Designing a minibinder against a DUF86 domain-containing protein

How can a small protein cover a surface that is both greasy and highly charged? This site, on a DUF86 domain-containing protein from Chloroflexota, is mostly helical, with leucines and aromatic rings lying among arginines and glutamates. Burying the former is generally favorable, while burying the latter without partners is costly. All structures and binding outcomes here come from computation, and none has been measured.

Target sequence: MGEGVKALDAGYLELIKRLVDRLERLSADSTYAHHASGLRGSLLRNIGHIEAGIEVNTTELDQLVEYGFEILRQAAREIGAKR

Starting binder, 85 residues: MDILKELGLEVVGEEIGDEDEDEEVVAGFIVFKKNKPLAFMEIMRDKNGEYSYFLFIRAKTEKEKEKLKKLFEKLFEKTVKKLKQ

Backbone model:
């Protein structure tokens, strides 16, 4: 396992922040809004730790990030199905 | 865009508003391969009307990453041209 923040270069941290913004913008009527809210909290906590120099679990963070993109994909499919 | 759709690309073209005084996200693209996120792109417009992008690619090789980067740069140019209409 590498360093706690070495796999989290500036590009990845920016990706996570953008993911948080996208999760926040999901419709309250979306099936995934509640999941998005919980995940956003977890991601924000990790962002705070990284910026404070606190070590984070990079394997767990990667899983949260993948889950976030899956939520966004499923939410987009939900919108497409209504059209 | 048909090739990107084969990869599970979903376009989220929501106007995001004034989250940041300097930049506004005007378009976004998430690309999946075999149900895993492969790439993420957002296109921004600043208050001067100039466009830029953020791009993150999760390719396994530099060769694949460079191929995808070129595709996304073409997508950026196409999208900006459309947005200026």
């Amino acid at each position: 396992m590498g360093e706690g923040v070495k796999a989290l270069d500036a590009g990845y941290l920016e990706l996570i922040k953008r993911l948080v913004d996208r999760l926040e913008r999901l419709s309250a009527d979306s099936t995934y809004a509640h999941h998005a809210s919980g995940l956003r909290g977890s991601l924000l906590r990790n962002i705070g730790h990284i910026e404070a120099g606190i070590e984070v679990n990079t394997t767990e963070l990667d899983q949260l990030v993948e889950y976030g993109f899956e939520i966004l994909r499923q939410a987009a499919r939900e919108i497409g199905a209504k059209r | 865009m048909d090739i990107l759709k084969e990869l599970g690309l979903e376009v989220v073209g929501e106007e995001i508003g004034d989250e940041d005084e300097d930049e506004e996200v005007v378009a976004g693209f998430i690309v999946f391969k075999k149900n895993k996120p492969l790439a993420f792109m957002e296109i921004m417009r600043d208050k001067n009307g100039e466009y830029s992008y953020f791009l993150f690619i999760r390719a396994k090789t530099e060769k694949e990453k460079e191929k995808l980067k070129k595709l996304f740069e073409k997508l950026f140019e196409k999208t900006v041209k459309k947005l200026k209409q």

The starting binder, which is the first lead, meets the target mainly through its strands. Each mutant is built on the current lead and compared with it.

What happens with Glu10Thr, Phe32Arg and Phe54Leu? Predicted affinity falls sharply. In the lead, binder Glu10 pairs with target Arg77, Phe32 rests on target Phe69 and Arg73, and Phe54 covers target Glu14, Leu15 and Arg18. The mutant cannot be placed reliably, so new contacts are unknown, though an arginine facing target Arg73 could be repelled.

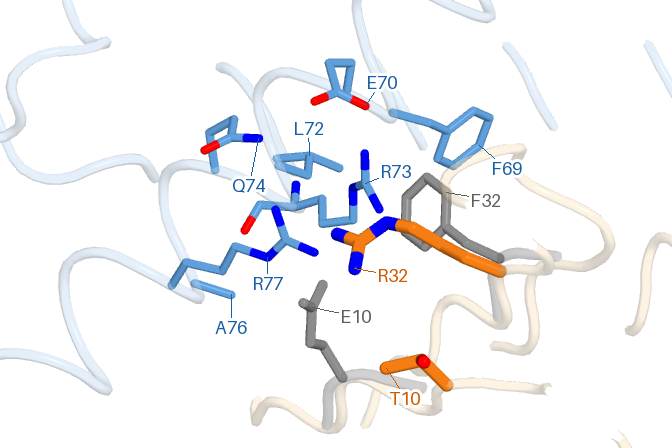
Phe32Arg and Glu10Thr, laid onto the earlier pose near target Phe69, Arg73 and Arg77, with old side chains gray, new ones orange and target residues blue. Here and below, any dashes link polar atoms that lie close in one sampled model; some don't hold up in repeat predictions, and the text doesn't count them.

How do Glu10Arg, Ala27Tyr and Phe54Met fare? They are predicted to be strongly deleterious, and again no dependable pose emerges. Binder Ala27, on the second strand, had no steady contact to lose. Reversing the charge opposite target Arg77 and removing the ring at binder position 54 are both plausible causes.

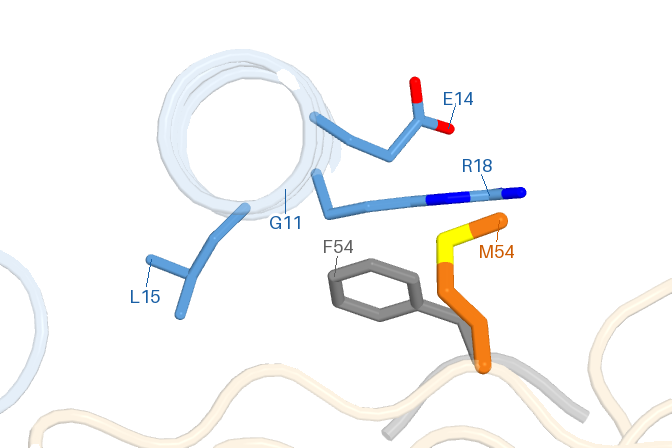
Phe54Met beside target Glu14, Leu15 and Arg18.

What follows from Glu19Tyr, Phe54Leu and Arg58Lys? Predicted affinity is much lower. On the binder's fourth strand, Leu54 keeps only target Arg18 from the patch that phenylalanine covered, and Lys58 grazes target Asp62 instead of pairing with Glu66. The loop residue Tyr19 merely brushes target Arg25, probably too little to compensate.

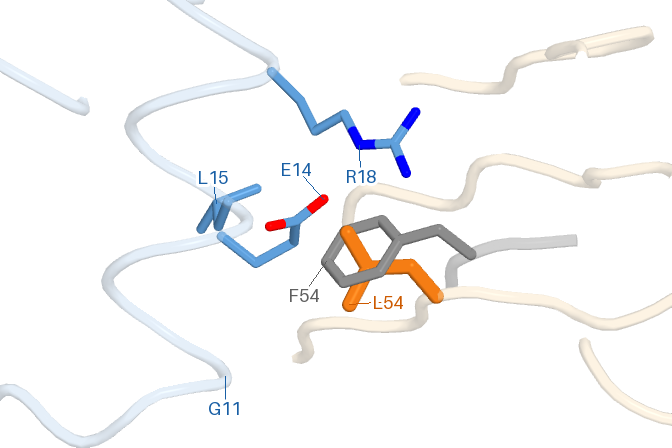
Phe54Leu with target Gly11, Glu14, Leu15 and Arg18.

What do Gly13Ser, Asp18Glu and Pro37Phe do? Predicted affinity rises, and this mutant becomes the current lead. The contacts do not explain why. None of the new side chains touches the target steadily, whereas binder Pro37, on the third strand, lay against target Glu66 and Phe69. Binder Met44 also loses its packing on target Arg18.

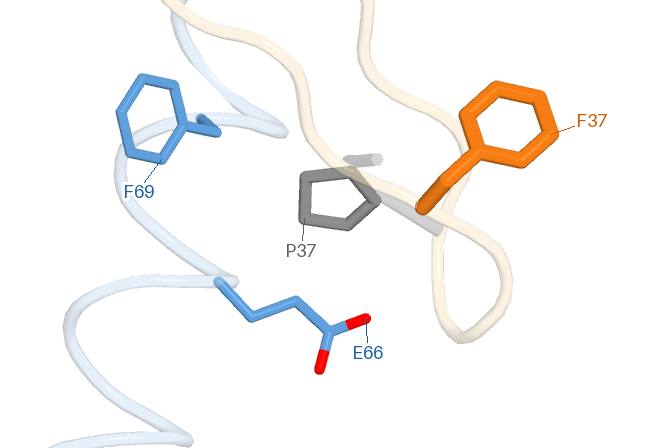
Pro37Phe near target Glu66 and Phe69.

What is the effect of Ile30Phe, Phe40His and Arg58Tyr? The set is expected to hurt badly. Binder Phe30 reaches target Leu72 as well as Phe69, and Tyr58 trades packing on target Tyr12 for a hydrogen bond to Asp62. Binder His40 keeps target Leu15 and Phe69 but loses Arg18 and Arg22. A smaller, more polar ring may suit this greasy center poorly, although it is not tested alone.

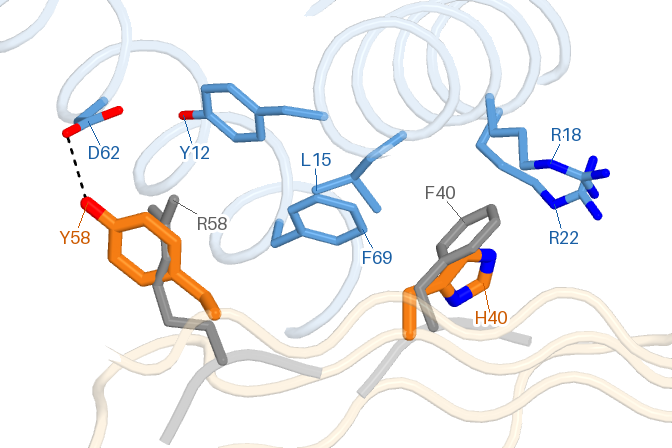
Phe40His and Arg58Tyr with target Tyr12, Leu15, Arg18, Asp62 and Phe69.

Where do Lys34Met, Glu42Ile and Phe54Tyr take the design? Predicted affinity falls steeply, with no trustworthy pose. Binder Lys34, in a loop, only skimmed target Glu66, but Glu42 formed salt bridges with target Arg18 and Arg22, which isoleucine cannot do. Tyrosine at binder position 54 keeps the ring but adds a hydroxyl that may be hard to accommodate.

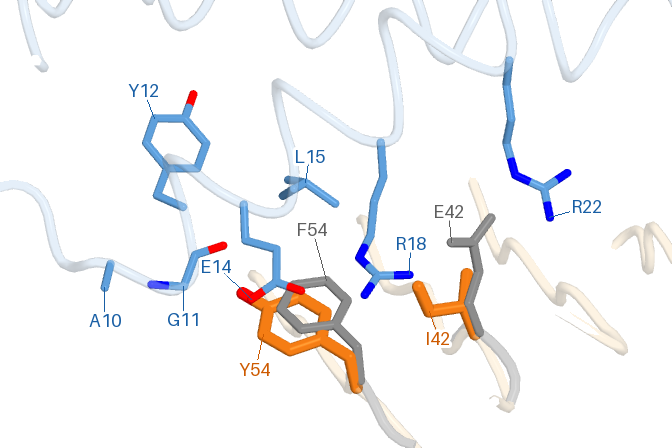
Phe54Tyr and Glu42Ile, laid onto the earlier pose, with target Glu14, Leu15, Arg18 and Arg22.

How does the binder respond to Glu18Gln, Phe40Tyr and Phe54Leu? Predicted affinity is lower. The pose shifts, and binder Gln18 and Tyr40 both hydrogen-bond to target Arg22. Binder Leu54, however, touches only target Glu14, giving up Gly11, Leu15 and Arg18. The new polar contacts may not repay that lost coverage.

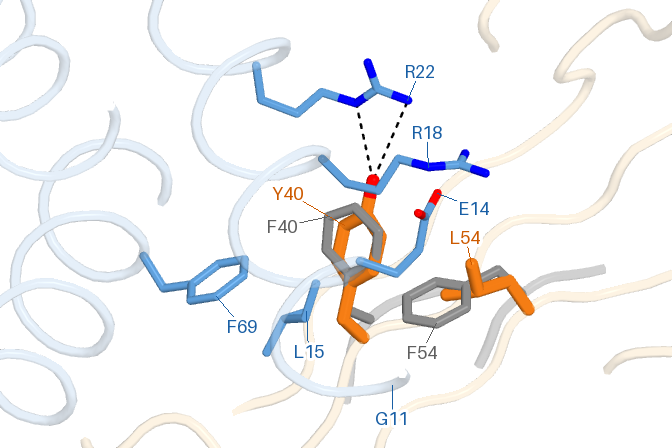
Phe40Tyr and Phe54Leu with target Glu14, Leu15, Arg18, Arg22 and Phe69.

What about Glu42His, Phe54Lys and Phe56Met? Together they are predicted to be highly deleterious, and the binder finds no reliable placement. The acid facing target Arg18 and Arg22 disappears along with neighboring rings, including binder Phe56, which lay over target Gly11, Tyr12 and Leu15. Any of these losses could matter.

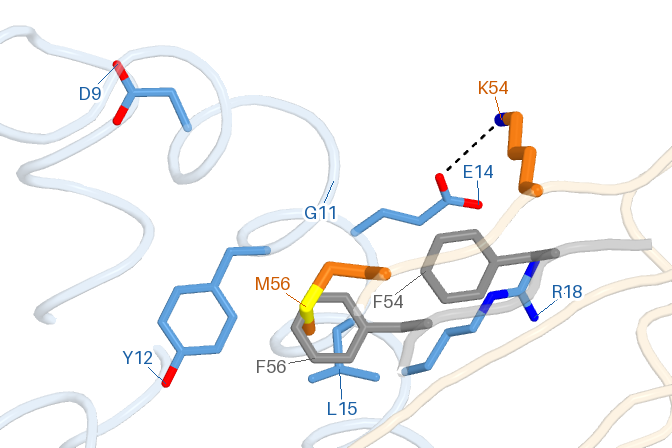
Phe56Met and Phe54Lys near target Gly11, Tyr12, Leu15 and Arg18.

What comes of Glu14Asn, Leu38Ile and Glu42Phe? Predicted affinity drops a long way. Binder Phe42 still lies against target Arg18, and Asn14 against Arg22, but their salt bridges are gone, even though binder Glu18 now pairs with Arg22. Binder Ile38 also loses leucine's contact with target Leu15 and Phe69. Packing alone seems a poor substitute for charge at position 42.

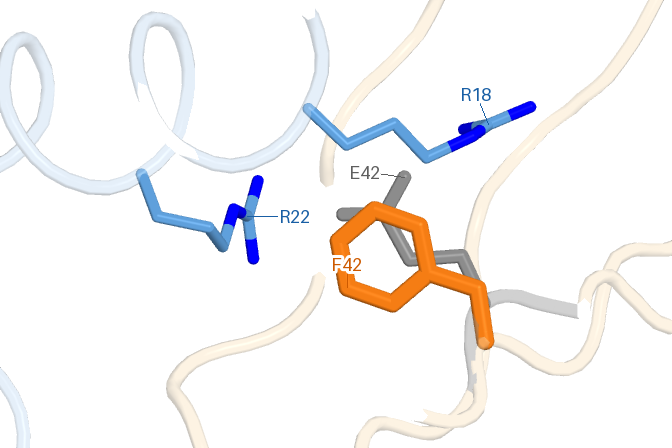
Glu42Phe facing target Arg18 and Arg22.

How do Glu14Leu, Gly17Glu and Lys65Ala compare? They are predicted to be beneficial, and the mutant takes over as the current lead. In the binder's loop, Leu14 packs against target Arg22 in place of a salt bridge, while Glu17 and the helical Ala65 make no steady contact. As the pose shifts, binder Phe40 leaves target Arg22, Ile16 settles against it, Val12 meets target Arg73, and Glu19 pairs with target Arg25. The gain may come from this resettling, since arginine offers a hydrocarbon stem as well as a charged tip.

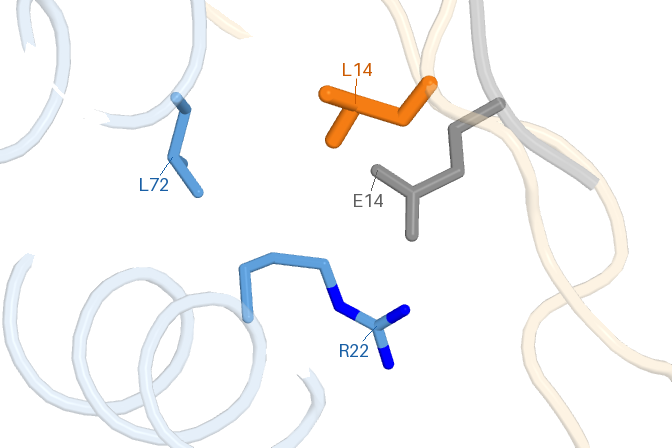
Glu14Leu with target Arg22 and Leu72, the old binder laid onto the new pose.

What results from Glu10Ile, Ile30Pro and Glu73Asp? Predicted affinity falls. Binder Ile10 loses the salt bridges to target Arg73 and Arg77, and Pro30 keeps target Phe69 but not Leu72. Proline may also disturb its strand, as it lacks a backbone hydrogen-bond donor. Binder position 73, in a helix, has no steady contact before or after.

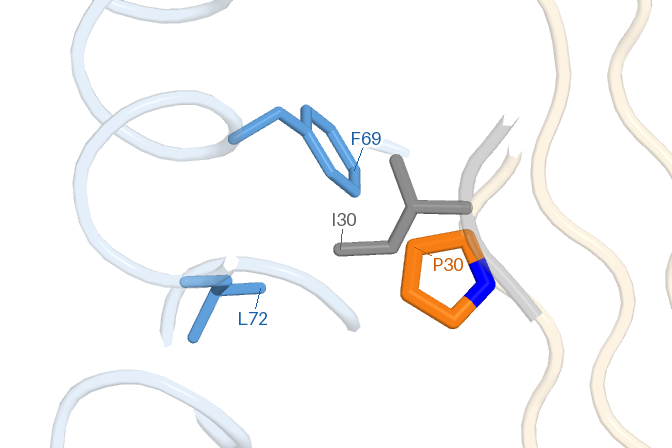
Ile30Pro beside target Phe69 and Leu72.

What changes with Val12Glu, Lys36Arg and Glu62Lys? The combination is predicted to be neutral, so the lead stays. Binder Glu12 pairs with target Arg77, Arg36 pairs with target Glu66, and Lys62 removes a like-charge approach to target Glu3. Yet binder Glu10 loses its own bridge to Arg77, so part of the apparent gain is only an exchange of partners.

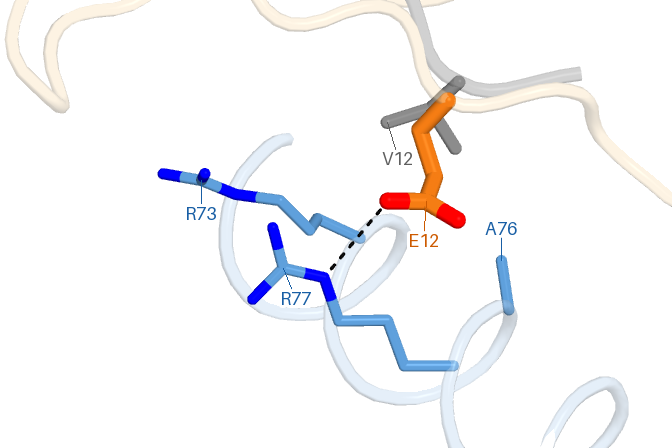
Val12Glu with target Arg73, Ala76 and Arg77.

How do Glu10Lys, Phe37Val and Phe56Tyr turn out? Predicted affinity is far lower. Binder Lys10 puts a positive charge near target Arg73, where glutamate was attracted. In the current lead, binder Phe37 touches target Leu15 and Phe69, and valine loses Leu15. Binder Tyr56 keeps phenylalanine's contacts, making the charge reversal a likelier culprit.

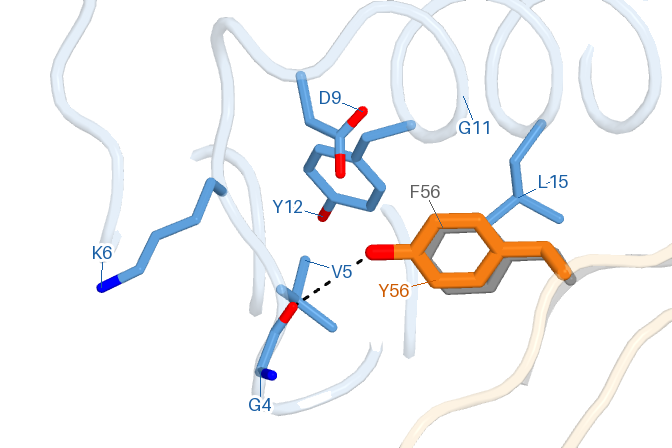
Phe56Tyr near target Gly11, Tyr12 and Leu15.

What is the outcome of Ser13Asp, Phe37Leu and Ala65Leu? Predicted affinity is essentially unchanged, and the lead is kept. Binder Leu37 loses target Leu15 but retains Phe69 and the backbone hydrogen bond to Glu66, suggesting that a ring is not essential there. Binder Asp13 and Leu65 make no steady contact, while Glu23 takes over from Glu19 in pairing with target Arg25.

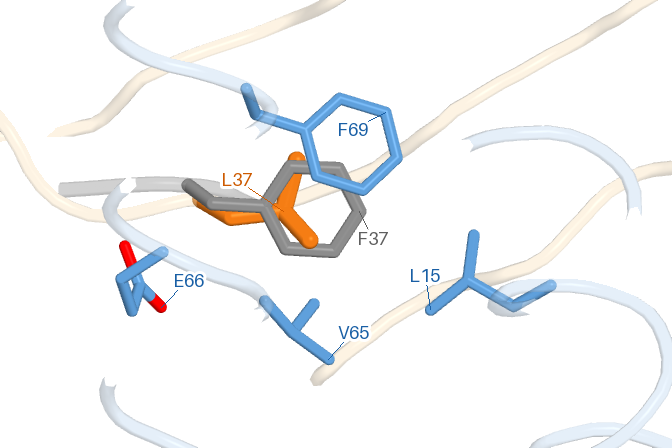
Phe37Leu with target Leu15, Glu66 and Phe69.

What do Phe32His, Glu42Lys and Phe54Met bring? They are expected to hurt greatly. The binder adopts a different pose, with His32 hydrogen-bonding to target Glu66 and Arg73 and Met54 touching only target Gly11. Binder Lys42 leaves target Arg18 and Arg22 for Glu14, as charge reversal would suggest. New polar bonds apparently cannot make up for the original arrangement.

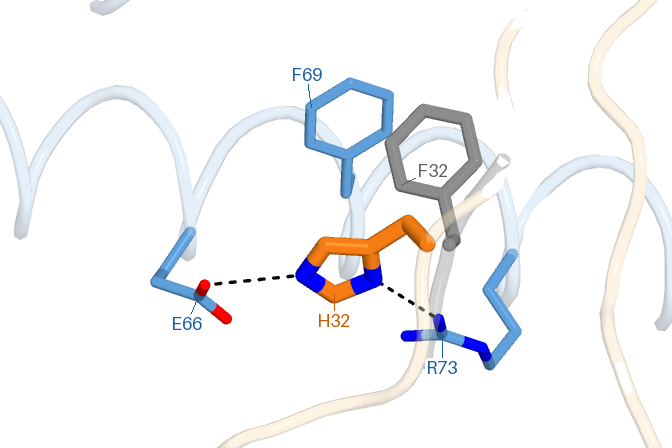
Phe32His with target Glu66, Phe69 and Arg73, the old binder laid onto the new pose.

How does the design take Phe37Pro, Met44Phe and Phe56Tyr? Predicted affinity is lower. Binder Pro37 touches target Glu66 and Phe69 but loses Leu15 and, being proline, cannot donate a backbone hydrogen bond to Glu66. Binder Phe44 only grazes target Arg18, as methionine did, and Tyr56 keeps the same partners. The lost bond may matter, though a cost from the new ring or hydroxyl cannot be excluded.

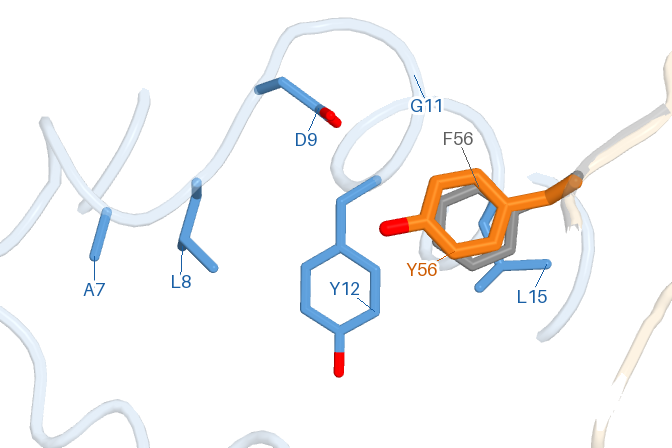
Phe56Tyr beside target Gly11, Tyr12 and Leu15.

The best design overall carries Gly13Ser, Asp18Glu and Pro37Phe together with Glu14Leu, Gly17Glu and Lys65Ala. Its predicted affinity is far higher than that of the start, and its interface is modelled with confidence.

Final sequence: MDILKELGLEVVSLEIEEEDEDEEVVAGFIVFKKNKFLAFMEIMRDKNGEYSYFLFIRAKTEKEAEKLKKLFEKLFEKTVKKLKQ

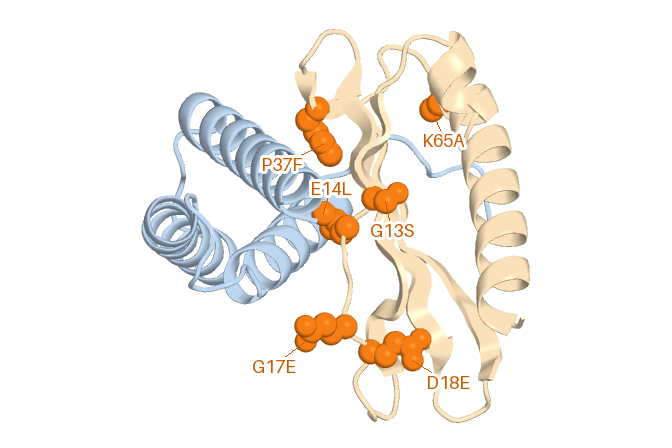
The final complex, with the target pale blue, the binder pale orange and side chains that differ from the start as orange spheres.

What does this target want? Because replacements always came in groups, the answer rests on recurring patterns. The predictions favor a hydrophobic center, with binder Phe40, Phe54 and Phe56 around target Leu15, and Ile30 and Phe32 on target Phe69. Binder position 37 accepts phenylalanine or leucine, whose backbone can bond to target Glu66.

Around this center, the predictions favor acids facing arginines: binder Glu42 for target Arg18 and Arg22, Glu10 for Arg73 and Arg77, and a loop glutamate for Arg25. Binder Leu14 and Ile16 supply nonpolar packing on target Arg22, and Arg58 complements target Glu66. The changes to avoid are removing or reversing the charge at binder positions 10 and 42 and replacing Phe54, since every mutant that does so has lower predicted affinity, even when it gains hydrogen bonds or salt bridges elsewhere.